Nanobody variants against a SnoaL-like domain protein from Shimia

Target sequence: MLSSMTAFFAAWSETDAAKRADALESTMAETFSYCDPNAAESIGDLETLNSYIGLFIQYAPGATAAVVNCSATQGHHRVTVAFRMADGSEKLGQYFVELDAEGRVTRMVGFAGLGEPE

Starting nanobody binder: QVQLQESGGGLVQAGGSLRLSCAASGRTSRIVTVGWFRQAPGKEREFVAAILLRLDISYDADSVKGRFAISRDNAKNTVYLQMNSLKPEDTAVYYCAAAGQMVDAIDREEYDYWGQGTQVTVSS

Modelled complex:
């Protein structure tokens, strides 16, 4: 399991914006791109990413996000994440992740669910 | 473009219930957030509830928490506001609003599309 991914998803339950910003700074590369289905465009700066995560916490107070699986093909990572709501329900998602040589995130692309066949 | 049309308003006695509907048409696949706002006479339009459609996660104003519930149908083209235990203070025009991204739920300026409103009147 990638330690940067554990730290990244721990930020999604951190209500203190300053602590969240510090965690993101240590986890994200200097130049990065983040996107998921709920953002209108890619996020490439820490301030915007921090605010975006803060909006999720507002909608889902008490939720946690945990990596529950990770696989790689030639250095390209697929990370499966469980978002566990305060009421005990769970929502799954997957992320495509790229890292730099120091293990910091350079690119993340999020997808809702597991992509199950219809 | 997205068009929103509210329905389900009316006159109801205090303690009663109504269910409002917000029907979306047009390019609805781009909708991420749907919110309900209300405006009482002489007051500013205020936040009631919002839902993130793709995550099915909702956020309610404190004034309606436990009494109102926002939800969506499986077709993703209709969002509901179930209003229970209605009080005269809930009397207002209720507006449906939508945005193409996750937005600050309470900030009406972040919503791109608005319906025309539906009147809810709660009598004592």

The structures and binding effects described here, however plausible, are computed and not measured.

1. Problem: What does phenylalanine in place of Met102, in the binder's CDR3 loop, do? Solution: Predicted binding is much weaker. Methionine lies against target Tyr52, Leu55, Phe56 and Tyr59, and its backbone hydrogen-bonds to that of target Asn38. The variant cannot be placed reliably on the target, perhaps because a rigid ring cannot fit where a flexible chain does.

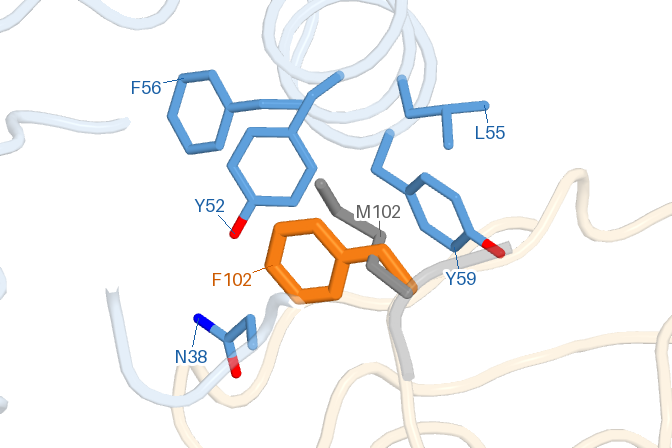
Phenylalanine (orange) in place of binder Met102 (gray), with target Asn38, Tyr52, Leu55, Phe56 and Tyr59 (blue). Dashes in these pictures mark polar contacts in a single prediction; the text goes by what most predictions agree on, which may be fewer bonds.

2. Problem: How does glutamine in place of Val32, in the binder's CDR1, fare? Solution: It is predicted to impair binding severely. Glutamine keeps valine's contact with target Asn38 and adds a hydrogen bond to the backbone of target Pro37. However, binder Gln101 loses its bond to the backbone of target Ala40, so the longer side chain may disturb its surroundings.

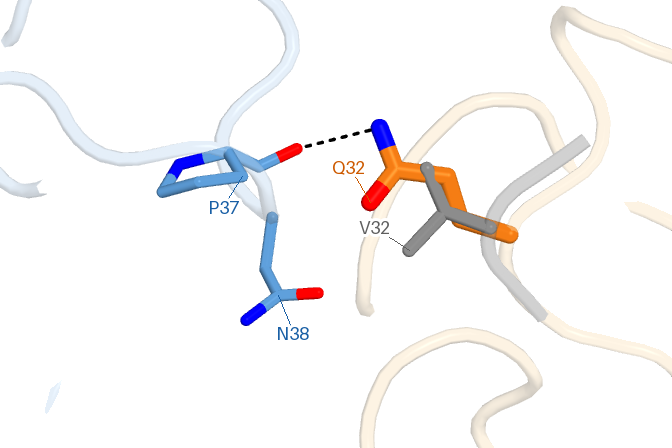
Glutamine in place of binder Val32, with target Pro37 and Asn38.

3. Problem: What follows from leucine in place of Gln101 in CDR3? Solution: The modelled interaction gets far weaker. Glutamine touches target Ala39 and Ala40 and hydrogen-bonds to the latter's backbone. Leucine, whose side chain has no polar group, only rests against Ala40. A new bond from binder Asp104 to target Gln58 apparently fails to compensate.

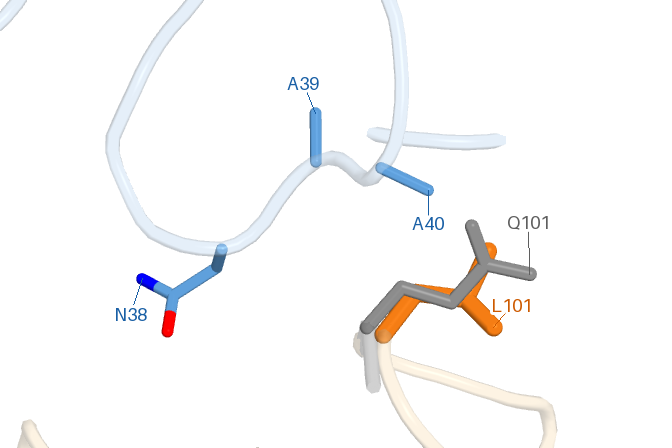
Leucine in place of binder Gln101, with target Asn38, Ala39 and Ala40.

4. Problem: What happens with phenylalanine in place of Ala50 in the binder's CDR2? Solution: The substitution is computed to be highly unfavorable. Alanine only grazes target Tyr59, and the variant yields no trustworthy complex. There may be too little room for a ring.

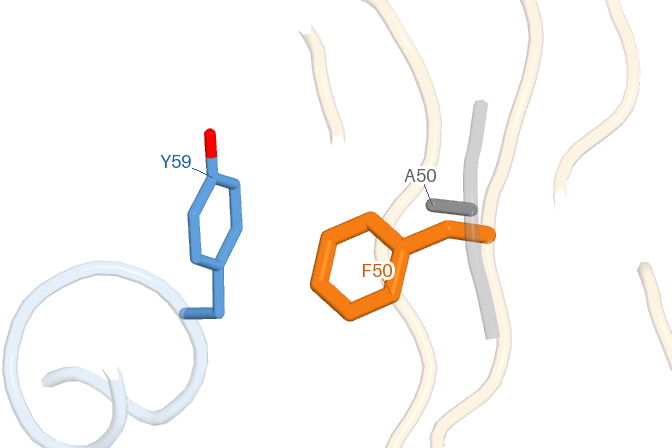
Phenylalanine in place of binder Ala50, with target Tyr59.

5. Problem: What does valine in place of Ile57 in CDR2 do? Solution: It is predicted to improve binding, and this variant becomes the running best. Valine keeps isoleucine's contacts with target Tyr59, Ala60 and Met85. Nearby, binder Leu55 trades a backbone hydrogen bond to target Lys91 for packing against that residue and Met85. The smaller side chain may let the loop settle more comfortably.

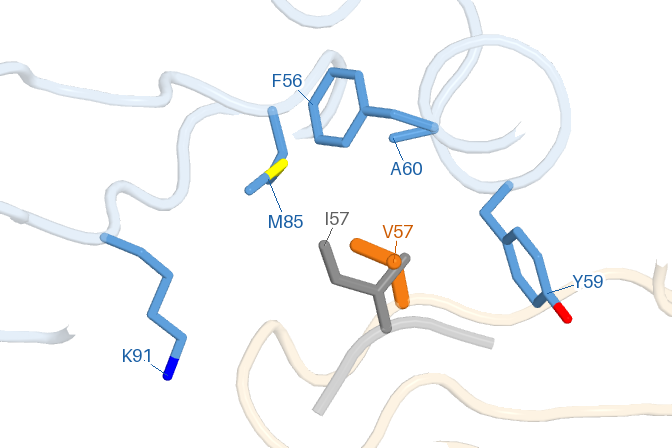
Valine in place of binder Ile57, with target Tyr59, Ala60, Met85 and Lys91.

6. Problem: How does leucine in place of binder Ala50 compare with the running best? Solution: Predicted binding is weaker. Leucine makes fuller contact with target Tyr59, and hydrogen bonds appear elsewhere to target Gln58 and Tyr59. Yet binder Leu55 loses touch with target Met85 and Lys91, suggesting that the added bulk shifts CDR2.

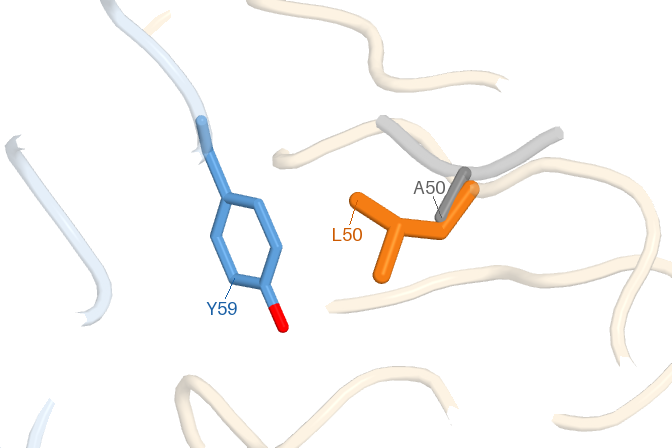
Leucine in place of binder Ala50, with target Tyr59.

7. Problem: With Val57 now in the binder, what is the effect of leucine in place of its Gln101? Solution: Again it is predicted to impair binding greatly. The contact with target Ala39 and the bond to the backbone of target Ala40 disappear, this time without changes elsewhere. That strengthens the case that glutamine's own contacts matter.

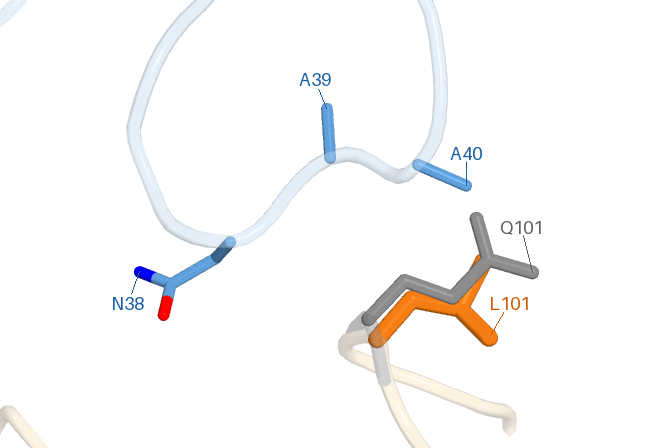
Leucine in place of binder Gln101, beside target Asn38, Ala39 and Ala40.

8. Problem: What comes of aspartate in place of binder Ala50? Solution: The modelled interaction gets much weaker. Aspartate meets target Tyr59 and hydrogen-bonds to it, but binder Ala105 loses that tyrosine and binder Leu55 loses target Met85. Crowding, along with the cost of partly burying a charge, probably outweighs the new bond.

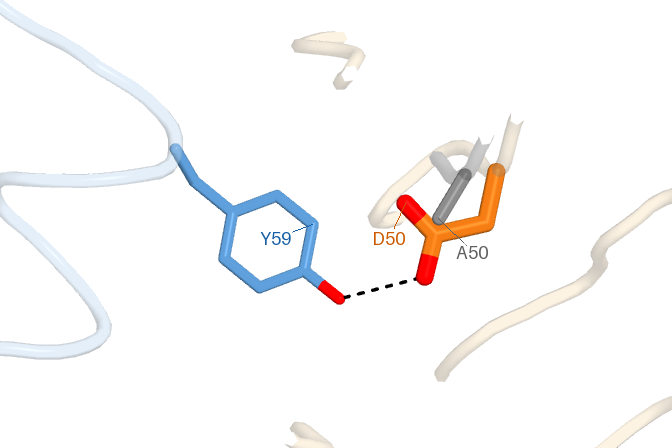
Aspartate in place of binder Ala50, with target Tyr59.

9. Problem: How does phenylalanine in place of binder Val57 fare? Solution: It is computed to be strongly unfavorable. The ring retains valine's partners and also reaches target Phe56 and Lys91, while binder Leu55 parts from target Phe56 and Met85. A large residue here seems to compete with its neighbor for the same surface.

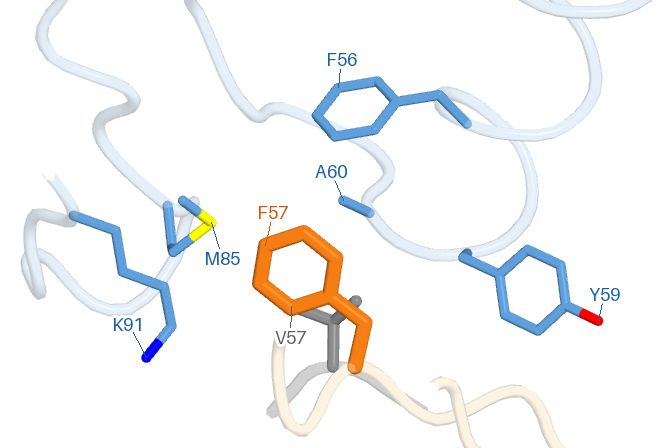
Phenylalanine in place of binder Val57, with target Phe56, Tyr59, Ala60, Met85 and Lys91.

10. Problem: What happens with tryptophan in place of Leu52 in CDR2? Solution: Predicted binding is far weaker. Leucine sits against target Tyr59, whereas the variant has no dependable bound arrangement. The double ring may be too bulky, though there are no contacts to confirm this.

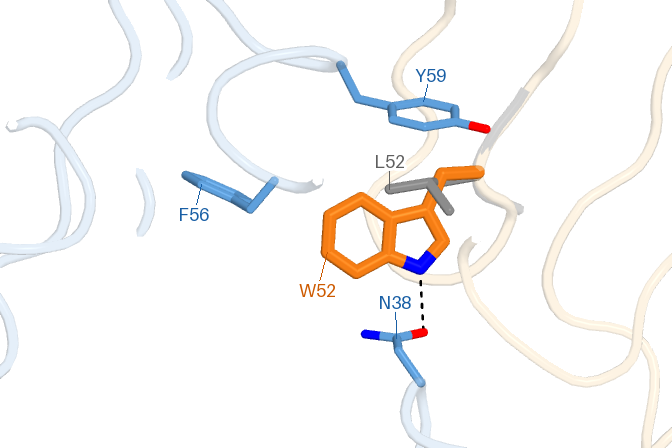
Tryptophan in place of binder Leu52, with target Asn38, Phe56 and Tyr59.

11. Problem: What does leucine in place of binder Val32 do? Solution: The substitution is predicted to impair binding sharply. Both residues touch target Asn38, and the only loss is between binder Leu55 and target Met85. The contacts hardly explain so large an effect, although leucine, like glutamine earlier, is longer than valine.

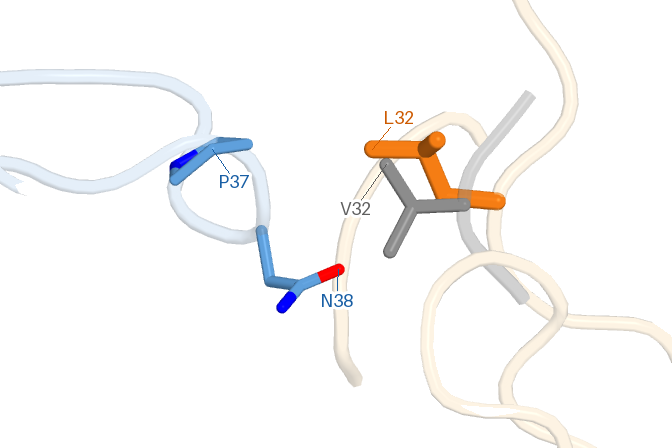
Leucine in place of binder Val32, with target Pro37 and Asn38.

12. Problem: What is the effect of tyrosine in place of binder Leu52? Solution: It is computed to be very unfavorable. Leucine's contact with target Tyr59 gives way to a complex too uncertain to interpret. As with tryptophan, a poor fit of the ring is a plausible cause.

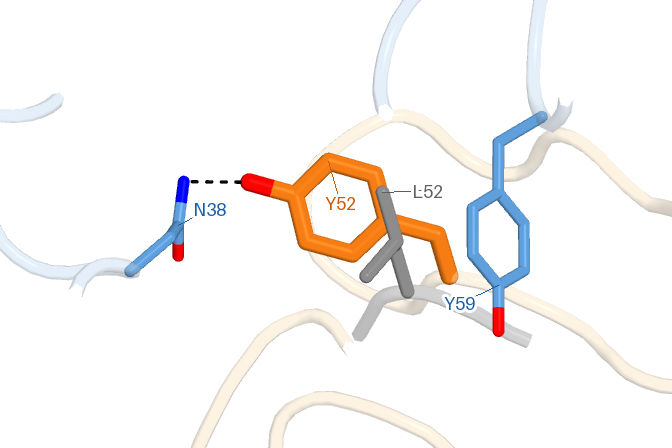
Tyrosine in place of binder Leu52, with target Asn38 and Tyr59.

13. Problem: What comes of leucine in place of the binder's own Tyr59, in CDR2? Solution: The modelled interaction gets stronger, making this variant the running best. The tyrosine touches target Gln58 and Tyr59, while leucine in this model touches only the latter. A smaller nonpolar residue appears sufficient, but the contacts do not explain the gain.

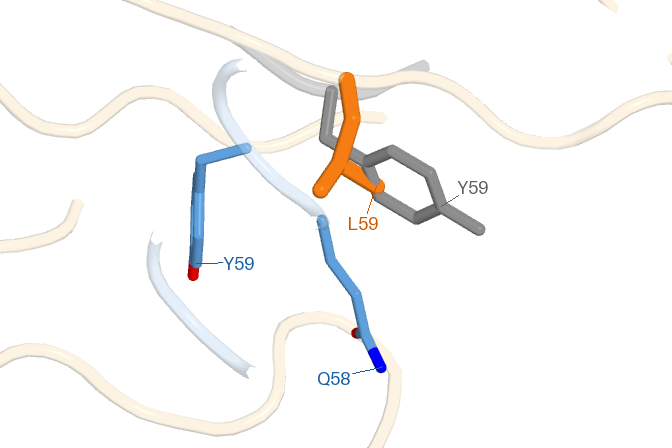
Leucine in place of binder Tyr59, with target Gln58 and Tyr59.

14. Problem: How does glutamine in place of binder Leu52 fare? Solution: Predicted binding is much weaker. Glutamine stays against target Tyr59 and adds a hydrogen bond to target Asn38. Meanwhile binder Gln101 loses its bond to target Ala40, and binder Leu55 leaves target Met85. Engaging Asn38 from here may unsettle more valuable contacts.

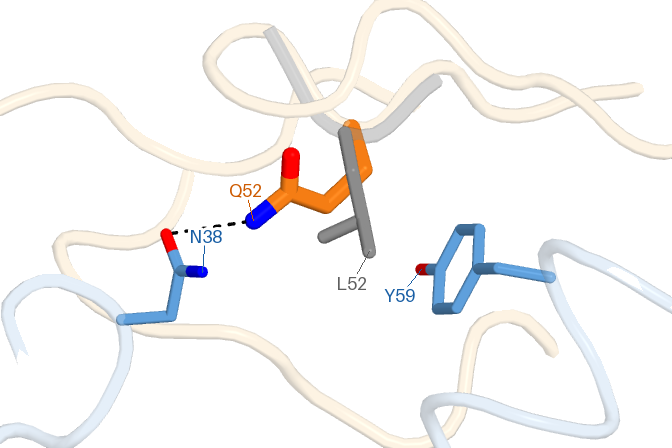
Glutamine in place of binder Leu52, with target Asn38 and Tyr59.

15. Problem: What happens with phenylalanine in place of the binder's Leu55, in CDR2? Solution: It is computed to be favorable and joins the running best. The ring keeps leucine's contacts with target Phe56, Met85 and Lys91 and extends to target Phe83, probably filling this largely hydrophobic patch better. Binder Arg54 also leaves target Pro37 to touch target Ala112 and hydrogen-bond to the backbone of target Leu92, which may contribute.

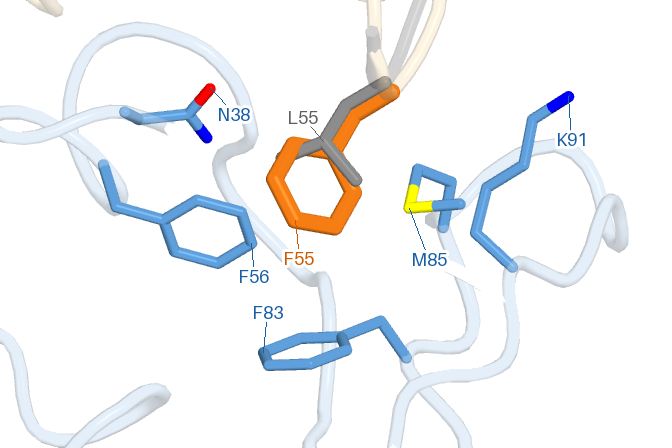
Phenylalanine in place of binder Leu55, with target Phe56, Phe83, Met85 and Lys91.

16. Problem: What follows from phenylalanine in place of binder Leu52? Solution: The modelled interaction gets weaker. The ring touches target Asn38 as well as Tyr59, and binder Asp104 gains contact with target Leu55. As with glutamine here, though, the bond from binder Gln101 to target Ala40 is lost, which may cancel those gains.

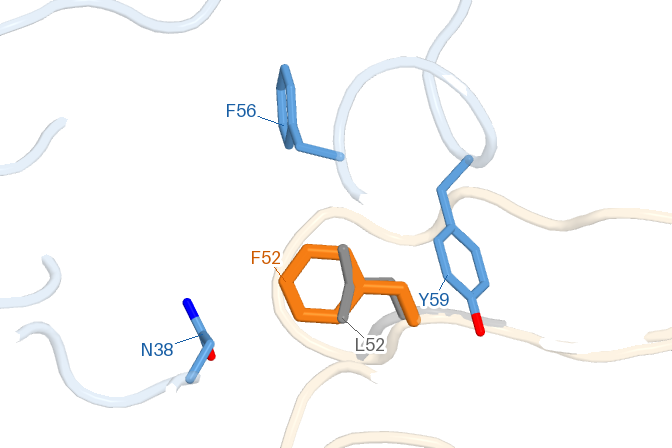
Phenylalanine in place of binder Leu52, with target Asn38, Phe56 and Tyr59.

17. Problem: With Phe55 and Leu59 in the binder, what does tryptophan in place of its Leu52 do? Solution: It is predicted to impair binding heavily. This time the ring can be placed, lying against target Asn38, Phe56 and Tyr59 and hydrogen-bonding to Asn38. Binder Arg54 and Gln101 both lose their bonds to the target backbone, suggesting that making room strains the wider interface.

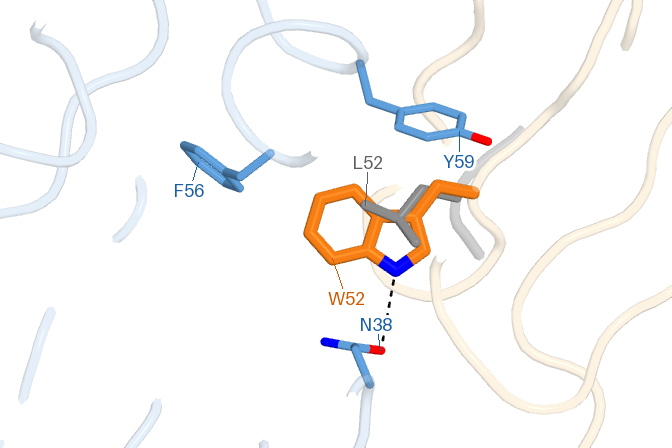
Tryptophan in place of binder Leu52, beside target Asn38, Phe56 and Tyr59.

18. Problem: How does isoleucine in place of binder Leu59 fare? Solution: Predicted binding is essentially unchanged, so the running best keeps leucine. In the current models, both isomers touch target Gln58 and Tyr59, consistent with their similar chemistry. Binder Arg54 loses its bond to target Leu92 at little apparent cost.

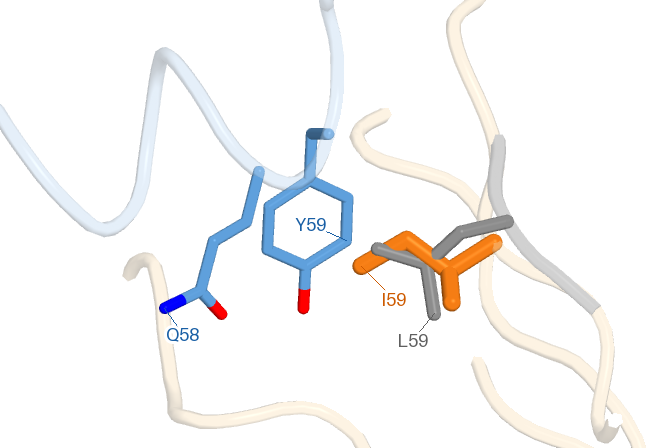
Isoleucine in place of binder Leu59, with target Gln58 and Tyr59.

The best design overall carries phenylalanine in place of Leu55, valine in place of Ile57 and leucine in place of Tyr59, all in the binder's CDR2 (numbering runs sequentially along each chain, not by an antibody scheme). Its predicted binding is much stronger than that of the starting nanobody, and its interface is modelled with confidence.

Final sequence: QVQLQESGGGLVQAGGSLRLSCAASGRTSRIVTVGWFRQAPGKEREFVAAILLRFDVSLDADSVKGRFAISRDNAKNTVYLQMNSLKPEDTAVYYCAAAGQMVDAIDREEYDYWGQGTQVTVSS

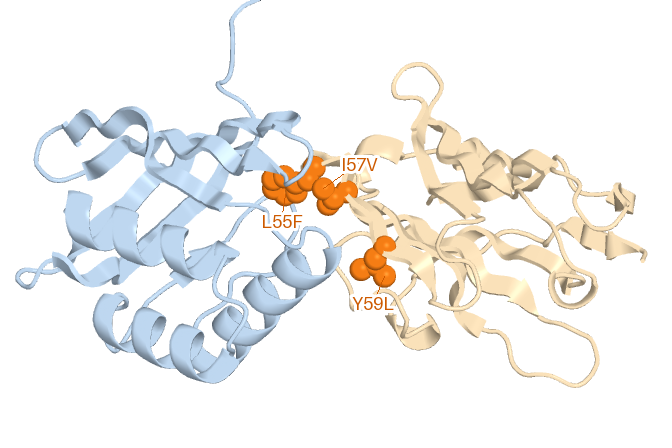
The final complex, with the target pale blue, the binder pale orange and the substituted binder side chains Phe55, Val57 and Leu59 as orange spheres.

The predictions favor a binder that covers the target's surface around Phe56, Tyr59, Phe83 and Met85 with nonpolar side chains of carefully matched size. On the binder, that means an aromatic ring at 55, a small branched residue at 57, leucine or isoleucine at 59, and leucine at 52. Methionine is preferred at 102, although phenylalanine is the only alternative tested. Along target Asn38 to Ala40, the models favor the binder's compact Val32 and its polar Gln101, with a hydrogen bond to the target backbone.

The predictions argue against enlarging binder Ala50 or Val32, placing rings at binder positions 52, 57 or 102, or using glutamine at 52 or leucine at 101. An added contact or hydrogen bond often comes with weaker predicted binding when neighboring residues lose theirs, so each substitution is best judged across the whole interface.